A helical minibinder for the ferric uptake regulation protein

The target was the bacterial ferric uptake regulation protein: MTRSKMPLSPGGEPELRSVGLKATLPRMQVLEIFRQSASRHLHAEDVFRLLAERRAEVGLATIYRVLSQLEAAGLLLRQTFESGKAVFELNEGPHHDHLICLQCGRVDEFSNDHIEALQHQVAQAHGYRLADHRLALYGHCGACSQLPPESPAQPEQARQPALQDNE

The starting design was this 80-residue minibinder: SQKERNQAKLEILFPITEKILAESDNYSVNQLYQKREQFWQIFKKLSADDPYDSPNMKRADKILAKFFKIIEEKEAREAQ

Here is the predicted structure of the unmutated complex.
């Protein structure tokens, strides 16, 4: 198995030019993280840690700006799950839904035609023509399912934002 | 000018957000994620023309690093 030092262009320079973005160093560094990461879904803080591991000193605000620019240009997709965390992934491949591990935060992709059919049936029963959907399933991944259950996490319901944001 | 108006709004946004961070014990992890997102959405619009190393970007970096540290510490305590 060749561990090629010849991946696609380092830092994603051709991809940036294809969408009319100047190939700045931070943009190339962030795109390279997504292309090489074992995890397809990354939070901004994951990108920060991965860049630090490569000794790239990029501030969090710069990473947030770059992620926003790459999302706006269509190179990244942004997903906001019920946990309140945003994740980013390369904008490639067909539509998919997500499984989220409540313990470790792992995100797996899936697509299921039976679920799609049921979603259309529900929308039709309420008088809607379904145009799009987003589905996230929350649970525990294989590794976390083998651990004894811990005390319940402090879920969003237990810490309702209305108490503090509406003072 | 628009740039001056944006800077005036940033000078309101920063202290409000820094106060939220100073009072972070009053917020859950999910509330802090929402506050961080609210800050970022406003900041990115107001700072769109700033260079990467502007004073506004440096101040935002400190704010985001504080969110990151506080959230990470709270998540670690909740995992116990």
């Amino acid at each position: 198995m060749t561990r090629s030092k010849m991946p696609l262009s380092p830092g994603g320079e051709p991809e940036l030019r294809s969408v009319g973005l100047k190939a700045t160093l931070p943009r190339m560094q962030v795109l390279e993280i997504f292309r090489q990461s074992a995890s397809r879904h990354l939070h901004a803080e994951d990108v920060f840690r991965l860049l630090a591991e490569r000794r790239a000193e990029v501030g969090l605000a710069t990473i947030y700006r770059v992620l926003s620019q790459l999302e706006a240009a269509g190179l990244l997709l942004r997903q906001t799950f019920e946990s309140g965390k945003a994740v980013f992934e390369l904008n490639e491949g067909p539509h998919h839904d997500h499984l989220i591990c409540l313990q470790c935060g792992r995100v797996d992709e899936f697509s299921n035609d039976h679920i799609e059919a049921l979603q259309h049936q529900v929308a039709q029963a309420h008088g809607y023509r379904l145009a799009d959907h987003r589905l996230a399933l929350y649970g525990h991944c294989g590794a976390c399912s083998q651990l004894p259950p811990e005390s319940p996490a402090q879920p969003e319901q237990a810490r309702q934002p209305a108490l503090q944001d509406n003072e | 000018s628009q740039k001056e108006r944006n800077q005036a709004k940033l000078e309101i946004l920063f202290p409000i957000t820094e106060k939220i961070l100073a009072e972070s014990d009053n917020y859950s992890v999910n509330q802090l994620y929402q506050k961080r997102e609210q800050f970022w959405q406003i900041f990115k619009k107001l700072s769109a023309d700033d260079p990467y190393d502007s004073p506004n970007m440096k101040r935002a970096d400190k704010i985001l690093a504080k969110f990151f540290k506080i959230i990470e510490e709270k998540e670690a305590r909740e995992a116990q």

Let's begin with the site. On the target, it took in the helical residues P26, E45, F48 and R49, a helical stretch from L60 to S68, and a strand region bearing R78 and K85. Everything you are about to see, structures and outcomes alike, was predicted by a model, and none of it was measured.

The binder met this surface with its second and third helices and the loop between them. From helix 2, W40 lay against the target's A61, Y64 and R65 and hydrogen-bonded to its S68, while R36 paired with the target's E45 and bonded to its Y64. In the loop, the binder's S47 and D50 made backbone hydrogen bonds with the target's R65. From helix 3, the binder's M57, D61 and L64 gathered around the target's A61. Each mutant was built on the best design so far, which I'll call the baseline, and compared with it.

1. The mutant E37Y came out behind in the prediction. On binder helix 2, E37 had formed a salt bridge with the target's R78, and tyrosine found no lasting partner. The binder also shifted, with R36 losing its packing against the target's Y64 and W40 its hydrogen bond to the target's S68. The charge pair had probably helped hold the helix in place.

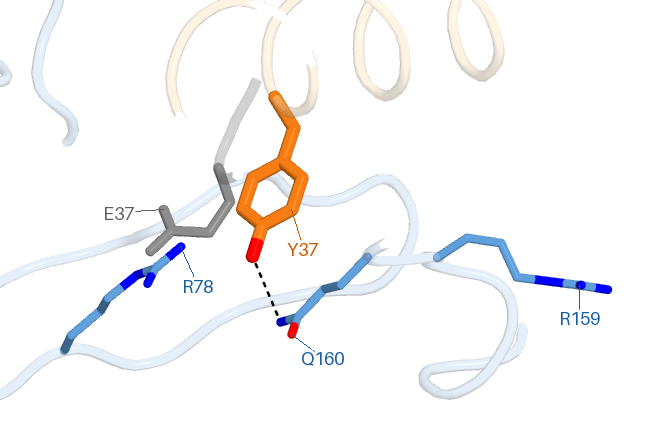
E37Y near the target's R78, R159 and Q160, with the old side chain in gray, the new one in orange and target residues in blue. These views use one predicted model apiece and draw its polar contacts as dashes; some don't hold up in repeat predictions, and the text doesn't count them.

2. With F68Y, the prediction was level with the baseline. F68, on binder helix 3, had nestled among the target's E45, F48, R49 and L60. Tyrosine kept only E45 and F48, and the binder's E72 lost its salt bridge to the target's R49. Apparently this patch could accept an added hydroxyl, even with fewer contacts.

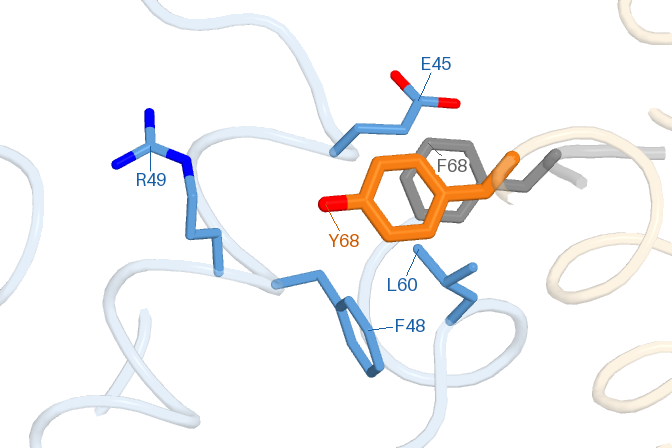
F68Y beside the target's E45, F48, R49 and L60.

3. E37P fell far behind in the prediction. The model could not place this binder reliably, so there were no new contacts to read. Like tyrosine, proline removed the charge that had paired with the target's R78. It also lacks the backbone NH that a helix needs, and a distorted helix 2 could explain the larger setback.

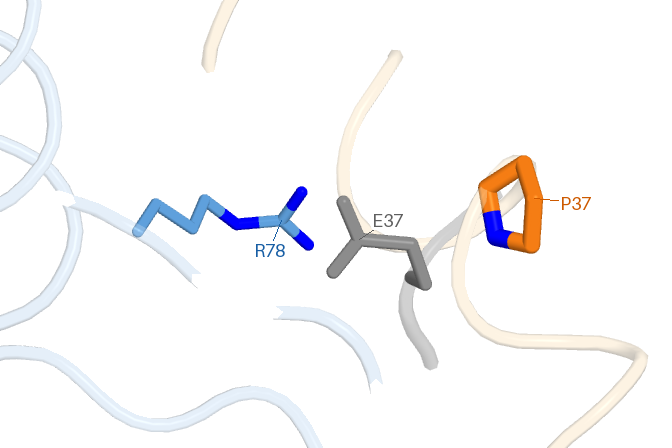
E37P laid onto the baseline's pose, with the target's R78.

4. For E75L, the predicted standing did not change. E75, late in binder helix 3, had made a salt bridge with the target's K85, whereas leucine made no persistent contact. Salt bridges at the edge of an interface compete with water and often contribute little, which may have been the case here.

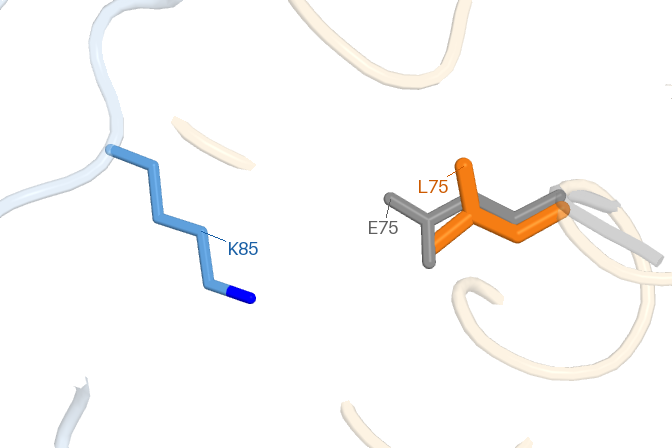
E75L and the target's K85.

5. E75Q also finished even with the baseline. Glutamine has nearly the shape of glutamate without the charge, and it too let go of the target's K85. With a greasy and a polar replacement both tolerated, this salt bridge looked dispensable.

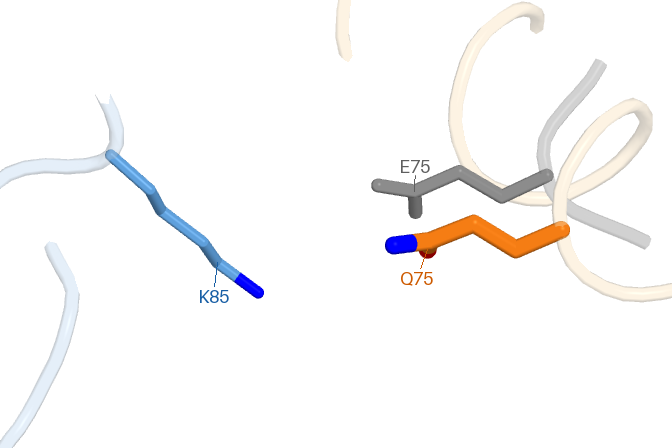
E75Q and the target's K85.

6. The prediction put Y52L behind. From the binder's loop, Y52 had hydrogen-bonded to the target's T24 and rested against its T24, P26, T62 and R65. Leucine reached only T62, and the pose moved, although the binder's S47 gained a hydrogen bond to the target's R65. My reading is that leucine gave up the ring's reach and the hydroxyl while offering no polar interaction in return.

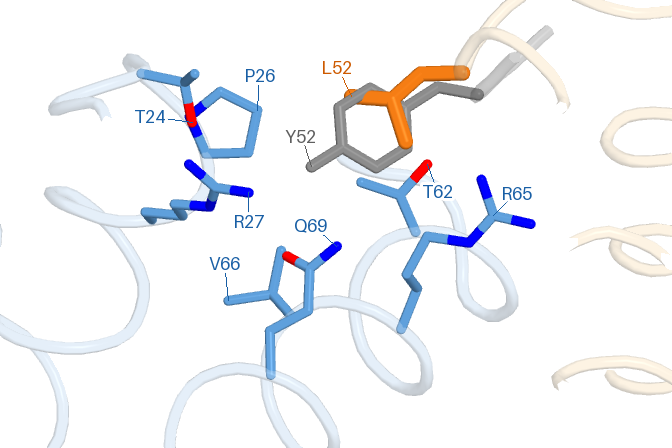
Y52L among target residues including T24, P26, T62 and R65.

7. A mutant combining E18D, Y52F, A60G and F68Q came out behind. Binder position 18, on helix 1, stayed off the interface, and position 60 only grazed the target's A61 before and after. F52 kept the ring's packing and added the target's V66, but could not hydrogen-bond to its T24. Q68 touched only the target's E45, giving up F48, R49 and L60.

The binder shifted as well. Its D61 gained a bond to the target's T62 backbone, but R36 lost its packing with the target's Y64, W40 its bond to the target's S68, and E72 its bridge to the target's R49. A polar residue at 68 or a helix-loosening glycine at 60 might have hurt, but no single mutation could be blamed.

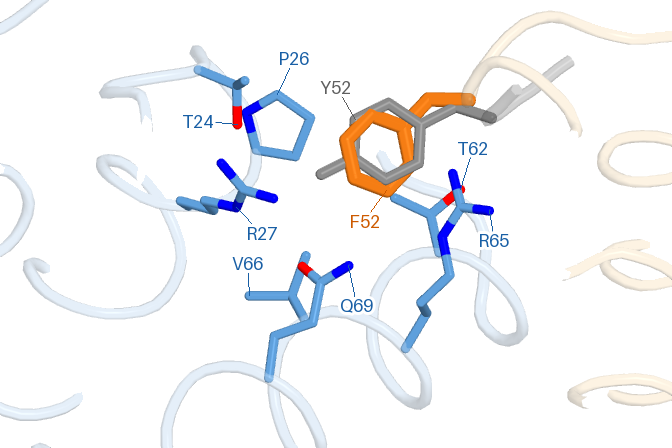
Y52F, one mutation in this mutant, near the target's T24, P26, T62, R65 and V66.

8. L64M trailed the baseline in the prediction. On binder helix 3, methionine touched the same target residues as leucine had: L60, A61 and Y64. Yet the pose changed. The binder's Y52 picked up the target's V66 and Q69, and its D61 traded a bond to the target's L60 backbone for one to T62. Once more, R36 lost its packing with the target's Y64 and W40 its bond to the target's S68. Leucine's compact, branched shape probably seated the helix better than the longer, more flexible methionine.

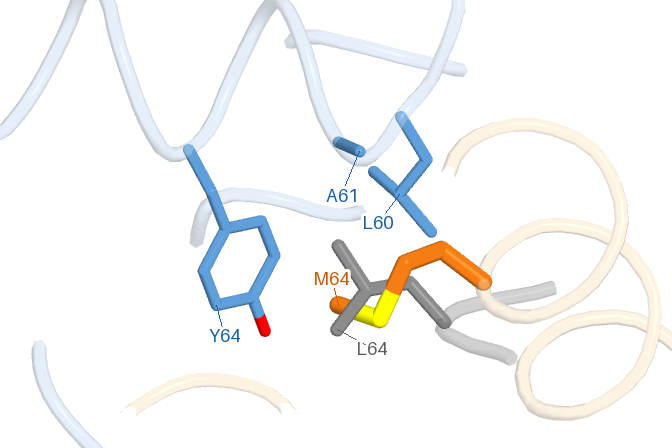
L64M against the target's L60, A61 and Y64.

9. A79N came out neither ahead nor behind. This position, at the tip of binder helix 3, had no regular contact with the target as either alanine or asparagine.

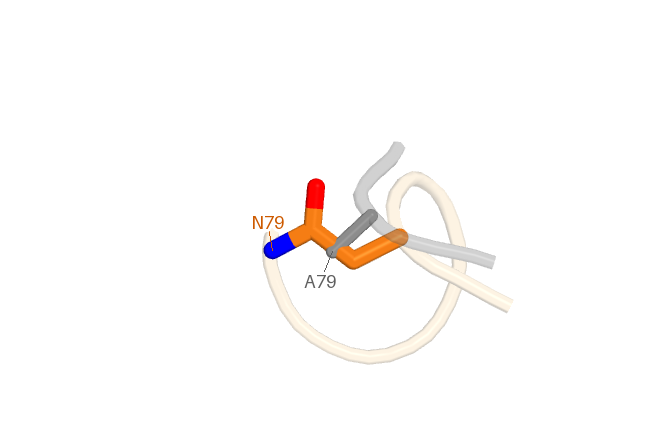
A79N, with no target residue close enough to be drawn.

10. The prediction was likewise unmoved by A79V. Valine found no lasting partner on the target either. Both replacements suit a helix less well than alanine does, but so near the end of the chain that seemed not to matter.

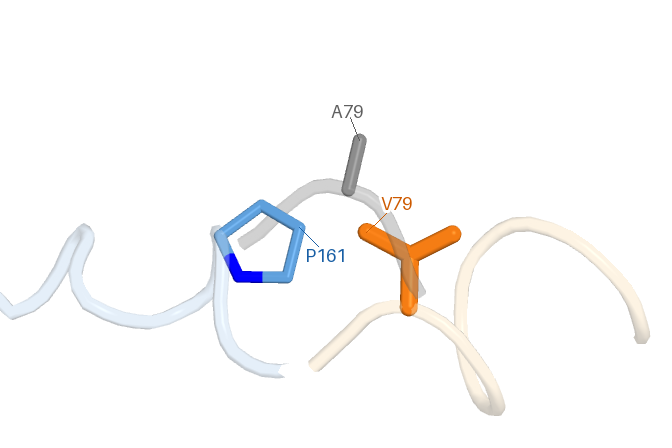
A79V and the target's P161.

11. Together, Y27F, A60N, E78L and A79G landed far behind, and the model gave no trustworthy arrangement of the complex. The binder's Y27, in a loop, and its E78 and A79, on helix 3, had made no sustained contact with the target, while its A60 had only brushed the target's A61. The old contacts therefore did not explain the result. Asparagine may have crowded the interface or weakened helix 3, but it was never tried alone.

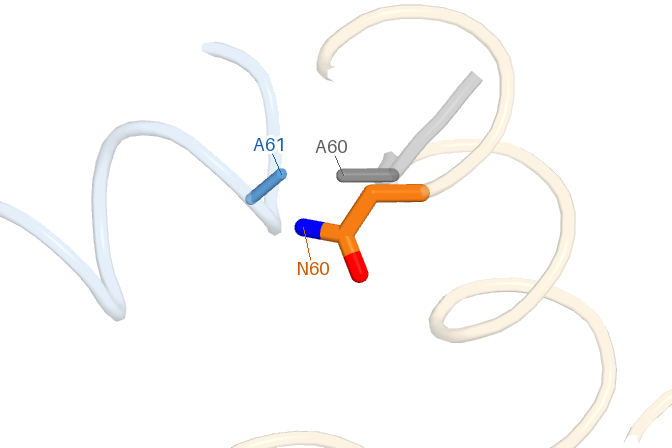
A60N, one mutation in this mutant, beside the target's A61.

12. Y33H came out ahead in the prediction and became the baseline. On binder helix 2, tyrosine had both leaned on the target's K85 and hydrogen-bonded to it. The smaller histidine ring kept the packing without the bond, and the binder's R36 stopped resting against the target's Y64. Notice that these were only losses, so the contacts did not account for the gain.

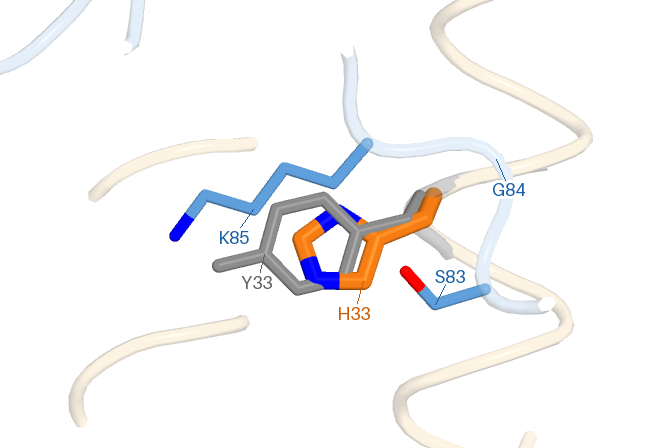
Y33H near the target's S83, G84 and K85.

13. F68M, added to that design, moved ahead again and was carried forward. Methionine held on to the target's E45 and F48 but gave up its R49 and L60, while the binder's M57 gained contact with the target's T62. A flexible nonpolar chain may have let helix 3 settle a little differently. Evidently position 68 did not have to be aromatic.

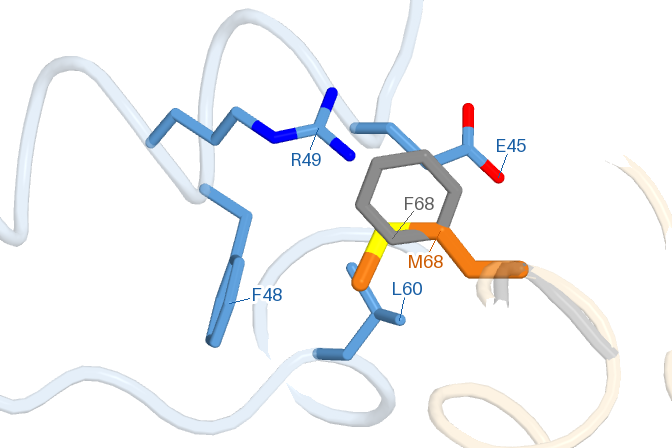
F68M with the target's E45, F48, R49 and L60, the old binder laid onto the new pose.

14. D50Q drew level with the new baseline. This binder loop residue bonded to the target's R65 through the backbone, and glutamine did the same, though the binder's M57 lost touch with the target's T62. A backbone bond can survive a change of side chain, which probably explains the tolerance.

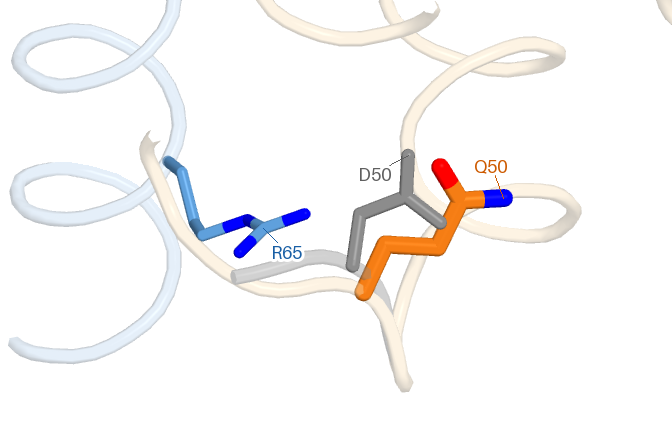
D50Q and the target's R65.

15. D61L dropped far behind in the prediction, with no dependable placement of the binder. On binder helix 3, D61 had hydrogen-bonded to the backbone of the target's L60 and A61, just where a target helix begins. The first turn of a helix exposes NH groups and a partial positive charge, which aspartate is well suited to cap. Leucine cannot accept those bonds, so it probably removed an anchor.

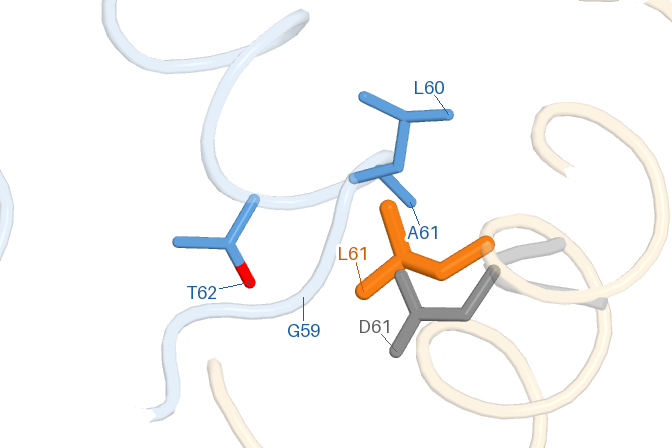
D61L laid onto the baseline's pose, with the target's G59, L60, A61 and T62.

16. A48V made no real difference to the prediction. Alanine, in the binder's loop, had only skimmed the target's R65, and valine made no stable contact. There seemed to be little to lose here.

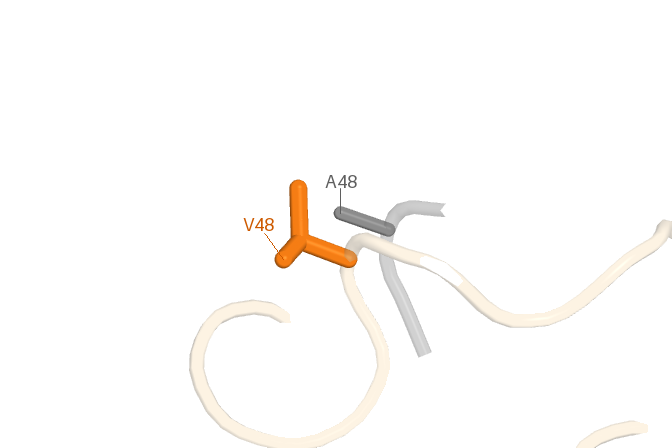
A48V, with no target residue close enough to be drawn.

17. The combination of Q31E, H33Y, Y52D and M68W came out ahead in the prediction and became the baseline. Position 31, on binder helix 2, remained out of contact. The restored Y33 lay against the target's G84 and K85 and regained its hydrogen bond to K85. D52 gave up the target's T24 and P26, but kept T62 and formed a salt bridge with R65. W68 spanned the target's E45, F48, R49 and L60, more than methionine had reached. Meanwhile, the binder's W40 lost contact with the target's A61, and its M57 with the target's T62.

Aspartate may have offered the polar interaction that leucine and phenylalanine lacked at 52, and tryptophan may have filled its patch more fully. Since the mutations arrived together, none could be given the credit.

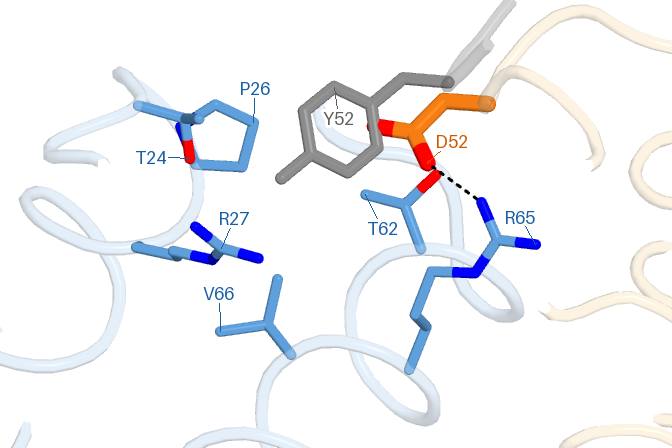
Y52D, one mutation in this mutant, among target residues including T24, P26, T62 and R65.

That last mutant was the best design overall: SQKERNQAKLEILFPITEKILAESDNYSVNELYQKREQFWQIFKKLSADDPDDSPNMKRADKILAKFWKIIEEKEAREAQ

It finished far ahead of the start in the prediction, with a confidently modelled interface. Because position 33 had returned to tyrosine, it differed from the start only by Q31E, Y52D and F68W.

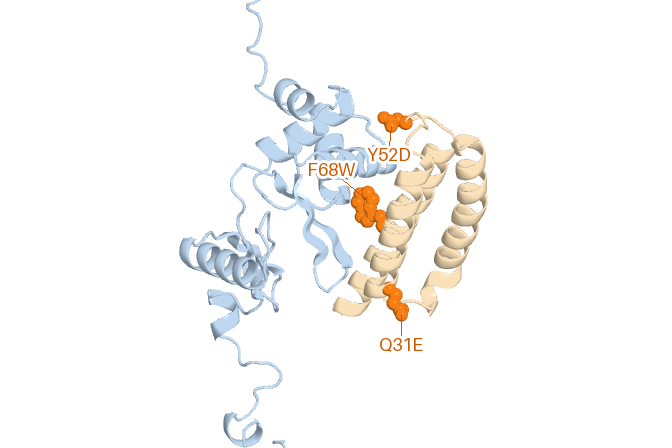
The final complex, with the target in pale blue, the binder in pale orange and the side chains that differ from the start as orange spheres.

So what does this target want? The predictions favored an aspartate at binder position 61 to cap the target helix at L60 and A61, a leucine at 64 beside it, and a glutamate at 37 facing the target's R78. The binder's W40 and R36 were never mutated, but they stayed against the target's Y64 region in the best design, and W40's bond to the target's S68 was lost only in mutants that fell behind.

At binder position 68, the leading designs placed a large, mostly nonpolar side chain, methionine or tryptophan, against the target's E45 and F48. At 52, they offered a polar partner, either tyrosine for the target's T24 or, alongside other mutations, aspartate for its R65. At 33, a histidine or tyrosine ring lay against the target's K85. Binder positions 48, 50, 75 and 79 tolerated the single mutations tried.

The predictions argued against proline within helix 2, losing the acid at 37 or 61, methionine at 64 and leucine at 52. They also gave no reason to chase contacts for their own sake, since some mutants shed contacts and still came out ahead.